The target is a phosphoesterase from an unclassified member of the Halobacteriales, and the stretch used here may be only one domain of the protein. Phosphoesterases are enzymes that cleave phosphate ester bonds. The binder is a nanobody, a single antibody domain that makes most of its contacts through three loops, CDR1, CDR2 and CDR3. Both chains are numbered sequentially from their first residue, not by an antibody scheme.

Target sequence: MVRIAVFGDTHVPSRADTIPEWVREEVSRADHAIHTGDFDSPEAFEAVQDFAEGDLTAVRGNMDPDLGLPDVEVLDIEGTKLVLTHGTGDLASYERRVTDIAREEGGEEATAIAGHTHQATDTTVEGTRLLNPGSATGADPAPTATMFVLAIEDGTIEVSRHEE

Starting nanobody: QVQLVESGGGLAQAGGSLRLSCAASGRTDSNWTMAWFRQPPGKEREFVAAGRWNGGNTYYADSVKGRFTISRDNAKNTVYLQMNSLKPEDTAVYYCAARRIPGSKREERIEYWGQGTQVTVSS

Co-folded model of the target and the binder:
């Protein structure tokens, strides 16, 4: 079983002073961390790399400066395909755009992991699962600070939602 | 199955430079994490640097930031550690390491280890 901490839309320092200690603790206990984008600063990106102890995959968000991050990343966790993208763009097409990218990049069995909306979401769009951890700092318009922890085993992804 | 072979170790003067190489054989892809660990004399093995095979995120131990750089040559299936501004405390056996799950500075999560190459830095 592989445990993955999934968080994002942290917006430090523009919308939050720091990443909550409970988020850092969940990242520390995980086998790997995914940040869905919108760090907002190079200092925030470095801080996340530090407390994730280098076990971090991240994608570029719309508020990020040039951090050398890709727009799309694909992870293969024991045969389970995860396709990461922030989901930048118009909200009306968000779910279609993100799940289309996931199917194109990772195939019909891929799971999409995205951010941007600040709304914690676990849904299925035309047969493709879409996970959005919300904002780990509760950055507006998020109602609370949230993150996901994935437990991946034998092609099954179990999602645990954690919140403040 | 992956095999890792380090080379490029040796003797250096303080302030000098060395470049370590790690040749990987077997199946690797963009999701693999390549890392360098080191074991100083009489101490436990410690993390040095990590990066994605495809050149994604990189991460360095505080003690080597700004002095060491991890890089790769995908055509040769080779990962490098460029070590600049060497100090006597950089003396260690350096190990190349690999894991299929991205990003690993945690030794217990490493799937493949090289045999190690000695680096000695004299004052």
């Amino acid at each position: 079983m592989v445990r993955i901490a999934v968080f994002g839309d942290t917006h430090v320092p523009s919308r939050a002073d720091t990443i909550p200690e409970w988020v850092r603790e969940e990242v520390s206990r995980a086998d790997h961390a995914i940040h869905t984008g919108d760090f907002d600063s190079p200092e925030a990106f470095e801080a996340v790399q530090d407390f994730a102890e280098g076990d971090l995959t991240a994608v570029r968000g719309n508020m990020d400066p040039d951090l050398g991050l890709p727009d799309v990343e694909v992870l293969d966790i024991e045969g389970t395909k995860l396709v990461l993208t922030h989901g930048t763009g118009d909200l009306a097409s968000y779910e279609r755009r993100v799940t289309d990218i996931a199917r194109e990049e990772g195939g019909e069995e891929a799971t999409a992991i995205a951010g941007h909306t600040h709304q914690a979401t676990d849904t299925t769009v035309e047969g493709t699962r879409l996970l959005n951890p919300g904002s780990a700092t509760g950055a507006d318009p998020a109602p609370t600070a949230t993150m996901f922890v994935l437990a991946i085993e034998d092609g099954t992804i179990e999602v645990s939602r954690h919140e403040e | 199955q992956v095999q890792l072979v380090e080379s490029g170790g040796g003797l250096a003067q303080a302030g000098g430079s060395l470049r370590l190489s790690c040749a990987a054989s077997g199946r690797t892809d963009s999701n693999w994490t390549m890392a360098w660990f080191r074991q100083p004399p009489g101490k436990e093995r410690e993390f040095v640097a990590a990066g994605r095979w495809n050149g994604g995120n990189t991460y360095y131990a505080d003690s080597v930031k700004g002095r060491f750089t991890i890089s790769r040559d995908n055509a040769k299936n080779t990962v490098y550690l460029q070590m600049n501004s060497l100090k006597p405390e950089d003396t260690a056996v350096y190990y190349c390491a690999a894991r299929r799950i991205p990003g690993s500075k945690r030794e217990e999560r490493i799937e493949y280890w090289g045999q190690g190459t000695q680096v000695t830095v004299s004052s």

The site on the target combines two kinds of surface. One is acidic, with Asp31, Glu46, Asp50, Glu53, Asp55, Glu73 and Asp76 spread across it. The other is a set of strands and loops offering small or greasy side chains, among them Leu56, Thr57, Ala58, Pro70, Val74 and Leu75, along with exposed backbone that can form hydrogen bonds.

The starting nanobody met the acidic part with basic side chains: Arg52 in CDR2 paired with Glu73, Lys65 in the framework with Asp50, Arg106 in CDR3 with Glu53 and Asp55, and Arg109 in CDR3 with Asp31. Asn31 in CDR1 and Asn57 in CDR2 used their side chains to hydrogen-bond to target backbone, and Tyr59 in CDR2 lay against Gln49, Glu53 and Gly54. Every structure and every verdict below is a prediction model's reading of the interface, not a laboratory measurement. Each mutant was built on the best design so far, called the current lead.

The first mutant was Gly103Phe. Against the target, the Gly103Phe form was predicted to perform worse than the current lead, so the glycine stayed. Gly103 sits in CDR3, where it made only slight contact with the target's His32, Gly54 and Asp55. The model could not place the phenylalanine with confidence. A likely reason is size: a large aromatic ring had to fit where there had been no side chain at all.

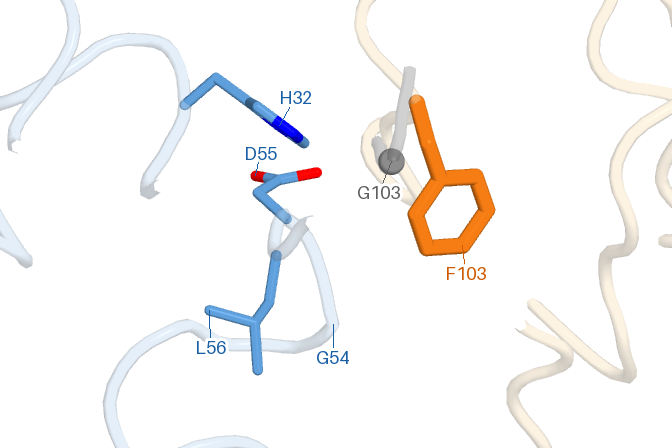
Close-up of Gly103Phe, with the old side chain in gray, the new one in orange and the target's His32, Gly54, Asp55 and Leu56 in blue. These views use one predicted model apiece and draw its polar contacts as dashes; only those that persist from model to model count as bonds in the text.

Next came Arg109Thr. Under Arg109Thr, affinity for the target was predicted to hold steady, and the lead was left unchanged. Arg109, in CDR3, had formed a salt bridge with the target's Asp31 and a side-chain hydrogen bond to that residue's backbone. The shorter, uncharged threonine made no lasting contact, and hydrogen bonds from Asn31 and Pro102 elsewhere in the binder also disappeared. The contacts alone would suggest a loss, so they do not explain the level result.

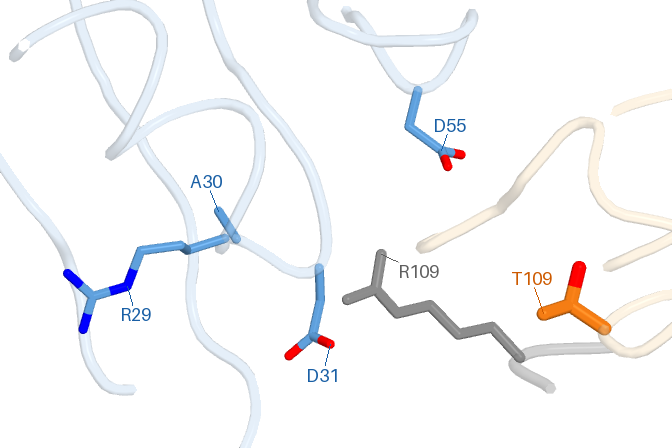
Close-up of Arg109Thr, with the target's Arg29, Ala30, Asp31 and Asp55.

The next mutant was Thr28Ile + Gly55Asn + Gly103Asn. Given these edits, the model would expect improved binding, and all three were carried into a new lead. Ile28, in CDR1, touched the target no more than Thr28 had. In CDR2, Asn55 now rested against the target's Pro70, which Gly55 had not reached. In CDR3, Asn103 made the same light contacts as the glycine and added Leu56. Nearby, Gly56 gained a backbone-to-backbone hydrogen bond with the target's Gly68. The new contact at Pro70 may have helped, but the three edits came together and their shares cannot be separated.

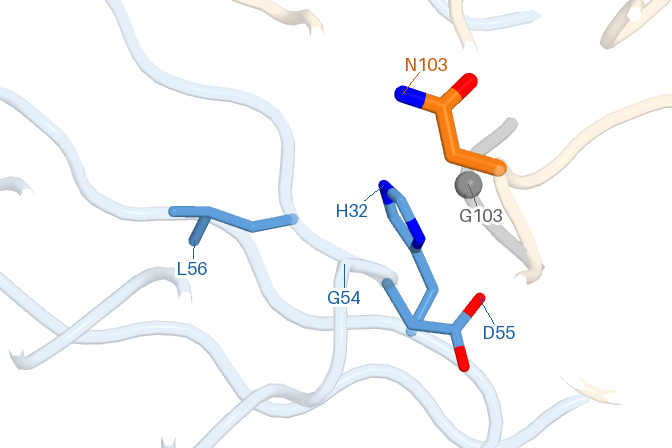
Close-up of Gly103Asn, with the target's His32, Gly54, Asp55 and Leu56.

Arg52Phe + Gly56Arg + Tyr59Leu changed three CDR2 positions at once. The triple mutant was predicted to bind the target far more loosely, and none of it was kept. In the lead, Arg52 paired with the target's Glu73 and hydrogen-bonded to the backbone of Val74, Gly56 held its backbone bond to Gly68, and Tyr59 lay over Gln49, Asp50, Glu53 and Gly54 while hydrogen-bonding to Asp50. None of the three replacements could be placed reliably. Phenylalanine cannot pair with an acid and leucine cannot hydrogen-bond through its side chain, which probably contributed, though no single edit can be blamed.

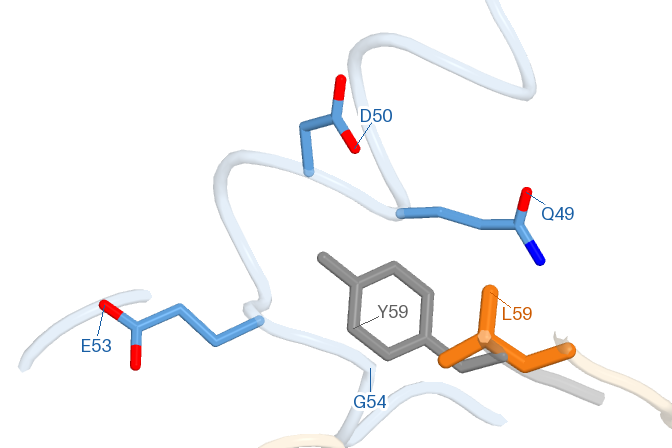
Close-up of Tyr59Leu, with the target's Gln49, Asp50, Glu53 and Gly54.

Asn57Ser was a single edit in CDR2. Following Asn57Ser, the binder was predicted to bind the target much less tightly, and asparagine was retained. Asn57 had lain against the target's Thr57 and Ala58, with its side chain hydrogen-bonded to the backbone of Ala58. The model gave serine no dependable position. Serine is polar too, but shorter, so it may not have spanned the same distance.

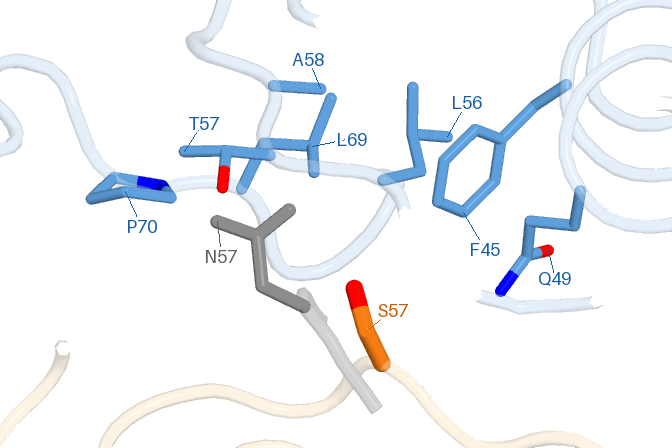
Close-up of Asn57Ser, with the target's Phe45, Gln49, Leu56, Thr57, Ala58, Leu69 and Pro70.

Thr58Ser altered the neighboring CDR2 residue. Under Thr58Ser, the interface with the target was predicted to become much weaker, and the lead stood. The backbone of Thr58 had hydrogen-bonded to the target's Gln49; with serine, only a faint contact with Gln49 remained. Arg52 and Asn54 picked up hydrogen bonds to Thr57 and Glu73, while Arg52 lost its bond to the backbone of Val74 and Gly56 lost its bond to Gly68. Serine differs from threonine by a single methyl group, and the contacts do not show why that should matter so much.

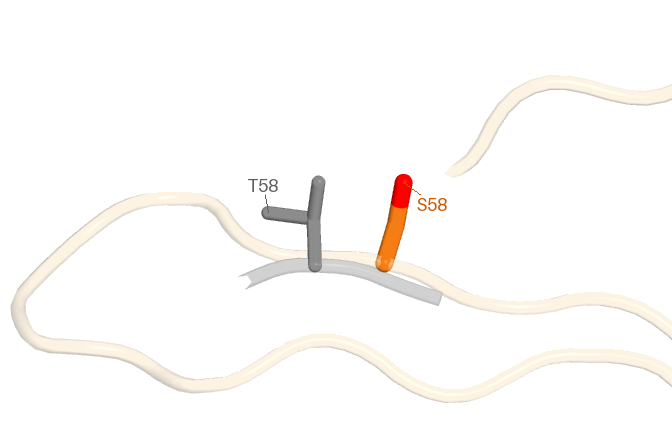
Close-up of Thr58Ser, with no target residue close enough to be drawn.

Asn55Ala + Thr58Ser + Ser104Thr came next. Against the target, this form was predicted to perform far worse than the current lead, and all three edits were dropped. Ala55 lost the contact with the target's Pro70 that Asn55 had made. Ser58 kept the backbone hydrogen bond to Gln49 this time. In CDR3, Thr104 kept its backbone bond to Asp55 and added one from its side chain. Gly56 lost its bond to Gly68, and Asn57 no longer lay against Thr57 or Ala58. The shorter alanine may have cost something at Pro70, but the result belongs to the set.

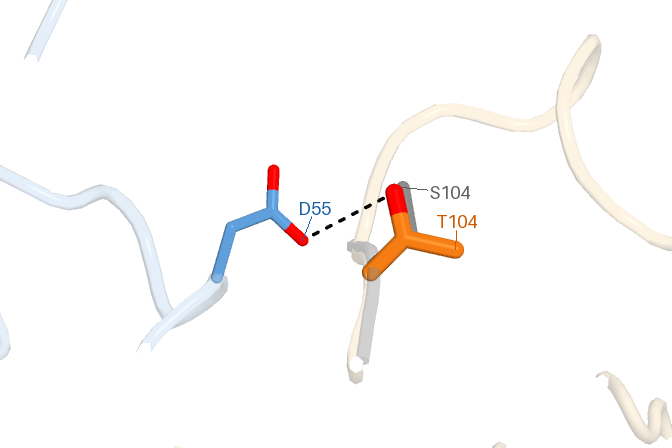
Close-up of Ser104Thr, with the target's Asp55.

Lys105Arg exchanged one basic CDR3 residue for another. Under Lys105Arg, affinity for the target was predicted to drop sharply, and lysine stayed. Lys105 had rested against the target's Glu53, whereas the arginine had no settled position. Since both side chains are positively charged, charge alone cannot account for the fall; the arginine's greater bulk is a possible cause.

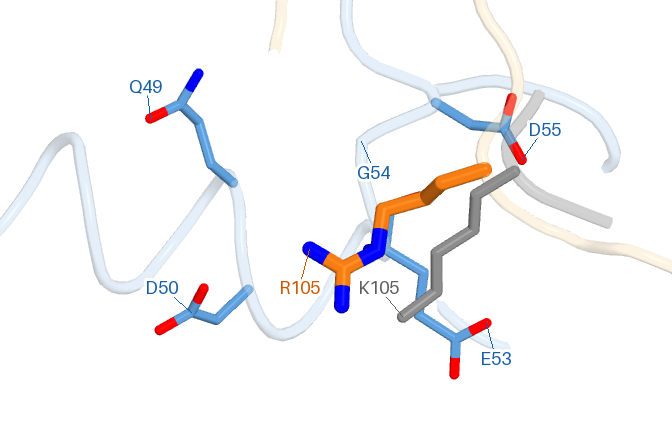
Close-up of Lys105Arg, with the target's Gln49, Asp50, Glu53, Gly54 and Asp55.

The next mutant was Arg52Tyr + Trp53Lys + Lys105Phe. Given these edits, the model would expect greatly diminished binding, and the lead did not change. Arg52 had its salt bridge with the target's Glu73 and its bond to the backbone of Val74, Trp53 beside it only grazed Glu73, and Lys105 lay against Glu53. The model was unsure of all three new side chains. Tyrosine carries no positive charge to offer Glu73, which is one plausible part of the loss, but the edits were not tested separately here.

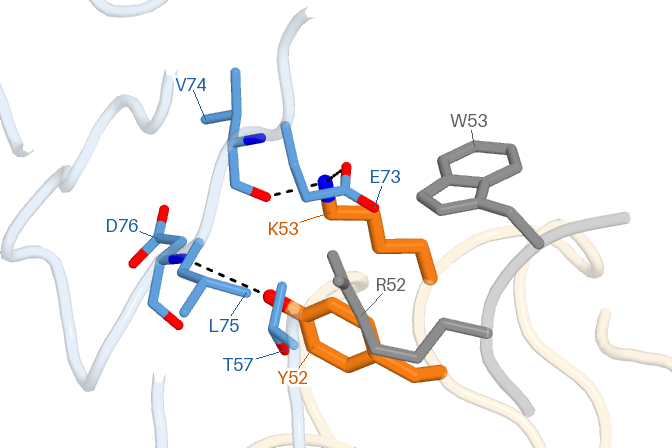
Close-up of Arg52Tyr and Trp53Lys, with the target's Thr57, Glu73, Val74, Leu75 and Asp76.

Arg109Ala removed nearly all of a long side chain in CDR3. This mutant was predicted to bind the target far more loosely, and arginine was kept. In the lead, Arg109 made salt bridges with the target's Asp31 and Asp55 and hydrogen-bonded to the backbone of Asp31. Alanine made no lasting contact, and Asn57 also lost its bond to the backbone of Ala58. The missing charge may have mattered, yet Arg109Thr removed it as well and came out level on the earlier lead. The importance of this arginine may therefore depend on the rest of the design.

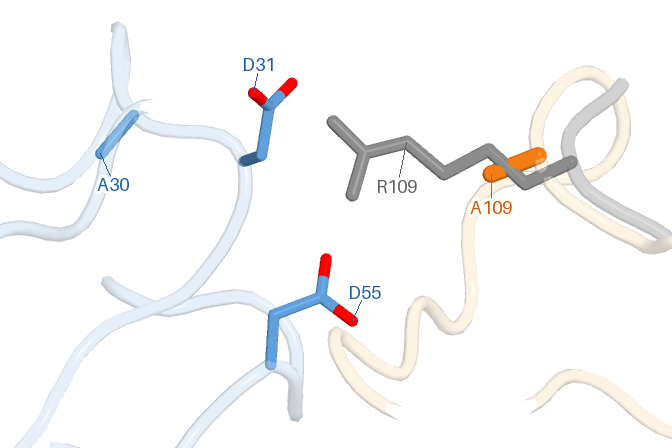
Close-up of Arg109Ala, with the target's Ala30, Asp31 and Asp55.

Gly56Arg + Ile101Val + Asn103Tyr spanned CDR2 and CDR3. Following these edits, the binder was predicted to bind the target much less tightly, and none was adopted. Gly56 had its backbone bond to the target's Gly68, Ile101 lay against Leu75, and Asn103 lightly touched His32, Gly54, Asp55 and Leu56. No replacement was confidently placed. Bulk at positions 56 and 103 is a reasonable suspect, in keeping with the earlier result for phenylalanine at 103, but the combination hides each edit's share.

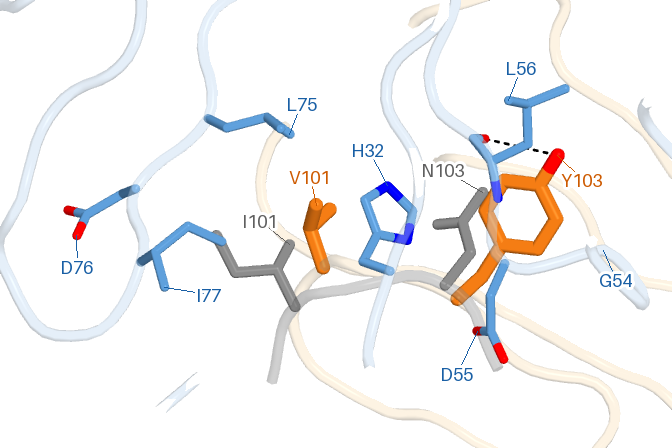
Close-up of Asn103Tyr and Ile101Val, with the target's His32, Gly54, Asp55, Leu56, Leu75, Asp76 and Ile77.

Arg52Asp reversed the charge at a CDR2 position. Under Arg52Asp, the interface with the target was predicted to become much weaker, and Arg52 remained. The arginine had paired with the target's Glu73 and bonded to the backbone of Val74; the aspartate could not be positioned with any certainty. A negative side chain near Glu73 would be expected to repel it where the arginine had attracted it.

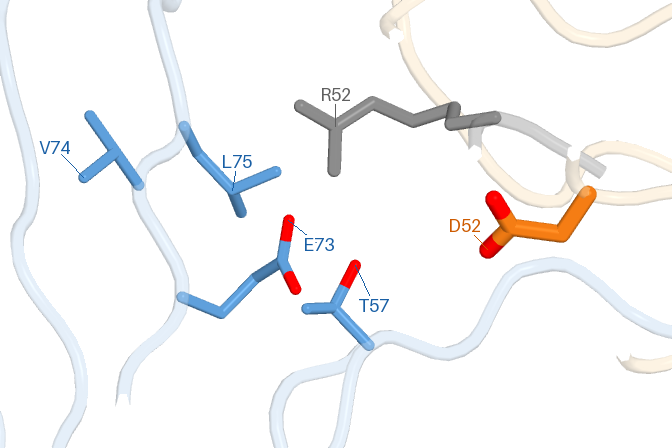
Close-up of Arg52Asp, with the target's Thr57, Glu73, Val74 and Leu75.

Tyr59Trp swapped one aromatic residue in CDR2 for another. Against the target, the Tyr59Trp form was predicted to perform far worse than the current lead, so tyrosine stayed. Tyr59 had lain against the target's Gln49, Asp50, Glu53 and Gly54 and hydrogen-bonded to Asp50. Tryptophan, though aromatic, had no trustworthy placement. It is larger and lacks tyrosine's hydroxyl group, and either difference could have contributed.

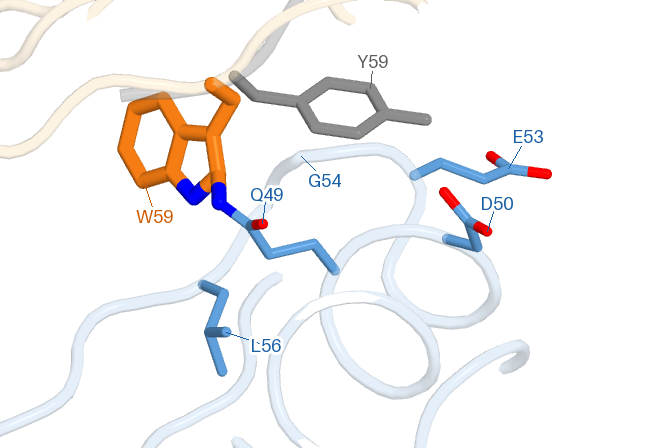
Close-up of Tyr59Trp, with the target's Gln49, Asp50, Glu53, Gly54 and Leu56.

Asn31Asp made a small change of shape in CDR1 but added a negative charge. Under Asn31Asp, affinity for the target was predicted to fall steeply, and asparagine was kept. Asn31 had lain against the target's Asp76, while the position of the new aspartate was left unresolved. Two negative side chains close together would tend to repel, which probably explains at least part of the loss.

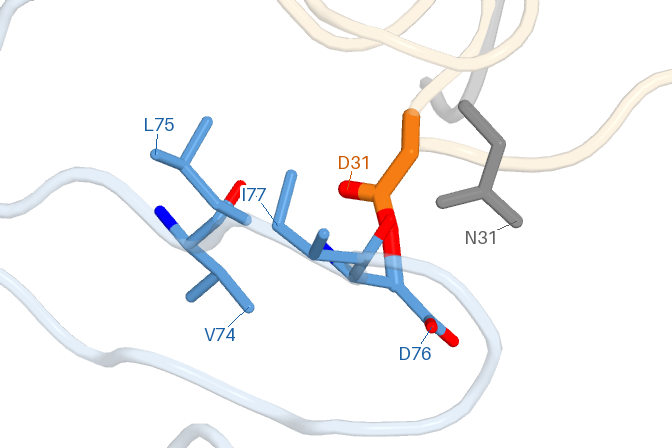
Close-up of Asn31Asp, with the target's Val74, Leu75, Asp76 and Ile77.

Lys105Ala cut the CDR3 lysine back to a methyl group. Given Lys105Ala, the model would expect improved binding, and the edit entered a new lead. Where Lys105 had lain against the target's Glu53, Ala105 formed a backbone-to-backbone hydrogen bond with it. This came despite the loss of salt bridges from Lys65 to Asp50 and from Arg109 to Asp31. A small residue may let the backbone approach Glu53, which would also fit the poor showing of arginine here.

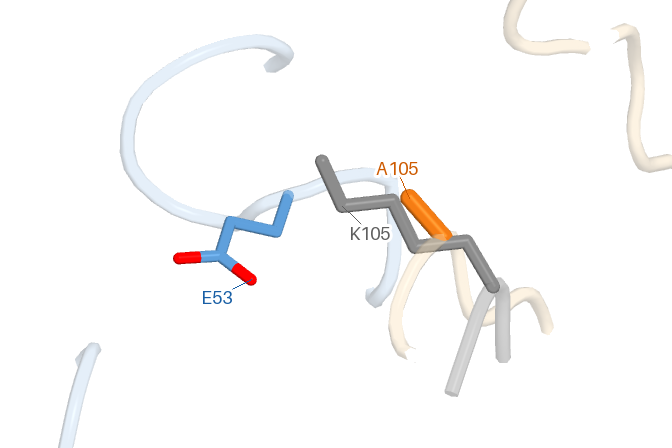
Close-up of Lys105Ala, with the target's Glu53.

Asn57Ser was then tried on this new lead. The mutant was predicted to bind the target far more loosely, and Asn57 was retained. The asparagine had touched the target's Thr57 and bonded to the backbone of Ala58, and serine held no stable contact. Asn55 also came away from Pro70, Gly56 lost its bond to Gly68, and Arg106 lost its salt bridge with Glu53. Serine's shorter reach again seems a fair explanation.

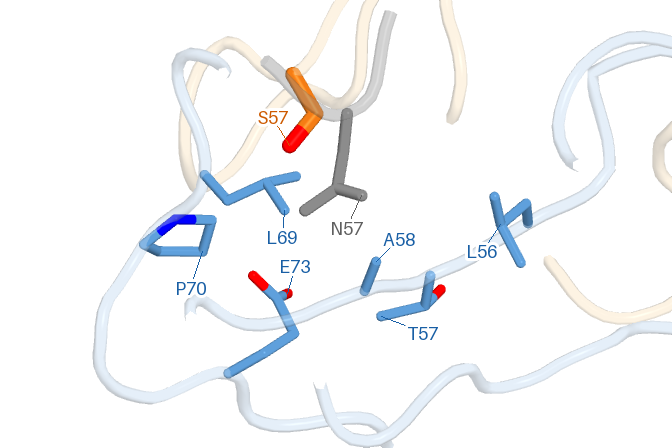
Close-up of Asn57Ser on the lead carrying Ala105, with the target's Leu56, Thr57, Ala58, Leu69, Pro70 and Glu73.

Thr33Gly removed a side chain from CDR1. Following Thr33Gly, the binder was predicted to bind the target much more tightly, and the edit was carried forward. Neither Thr33 nor Gly33 made lasting contact with the target. The gains appeared elsewhere: Arg52 regained its hydrogen bond to the backbone of Val74, and Arg99 in CDR3 formed one to the backbone of Asp31. The effect may be indirect, but the contacts do not show how it arose.

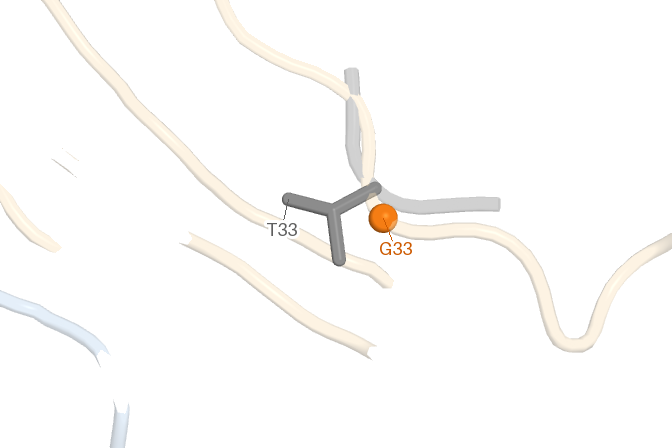
Close-up of Thr33Gly, with no target residue close enough to be drawn.

Asn57Ser was also made on the lead carrying Gly33. Under Asn57Ser, the interface with the target was predicted to become much weaker, and the edit was rejected. Asn57 had lain against the target's Thr57 and Ala58 and bonded to the backbone of Ala58; Ser57 had only a trace of contact with Leu56. Asn31 gained contact with Leu75, but Arg52, Asn55 and Gly56 lost their links to Val74, Pro70 and Gly68. The shorter side chain remains the simplest inference.

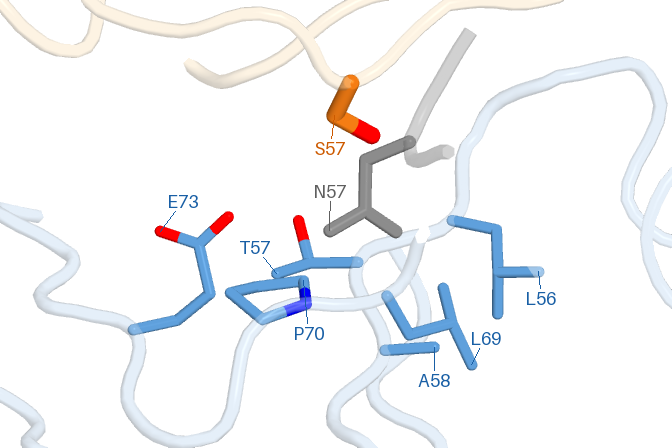
Close-up of Asn57Ser on the lead carrying Gly33, with the target's Leu56, Thr57, Ala58, Leu69, Pro70 and Glu73.

The best design overall was therefore the lead carrying Thr28Ile, Thr33Gly, Gly55Asn, Gly103Asn and Lys105Ala, predicted to bind far better than the starting nanobody.

Final nanobody: QVQLVESGGGLAQAGGSLRLSCAASGRIDSNWGMAWFRQPPGKEREFVAAGRWNNGNTYYADSVKGRFTISRDNAKNTVYLQMNSLKPEDTAVYYCAARRIPNSAREERIEYWGQGTQVTVSS

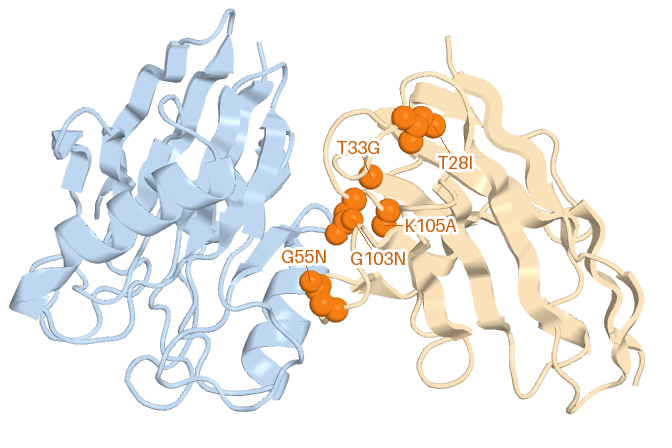
The whole final complex, with the target in pale blue, the binder in pale orange and the side chains that differ from the start as orange spheres.

What the predictions favor for this target is a binder that answers its acids with well-placed positive charge and its exposed backbone with polar side chains of the right length. In CDR2, they favor arginine at 52, near Glu73 and Val74: aspartate failed there alone, and phenylalanine and tyrosine failed in company. They favor asparagine at 57, where serine fell far short on three successive leads, and tyrosine at 59, where tryptophan failed alone and leucine within a set. Threonine is the safer choice at 58, though the reason is unclear. Glycine at 56 looks worth keeping, since arginine appeared only in losing combinations, and asparagine at 55 can reach Pro70, though its own value was never isolated.

In CDR1, the predictions favor a neutral asparagine at 31, beside Asp76, and glycine at 33 for reasons the contacts leave open. In CDR3, they favor alanine at 105 over lysine or arginine, and something small at 103, where phenylalanine did worse and tyrosine was part of a losing set. Arginine at 109 is best kept, with the reservation that threonine matched it on the starting design. Arg106, which paired with Glu53 and Asp55 in both the first and final designs, was never varied, so its importance is presumed. The main things to avoid are added negative charge facing the target's acids, bulky side chains where the loops lie close, and polar replacements too short to keep a hydrogen bond.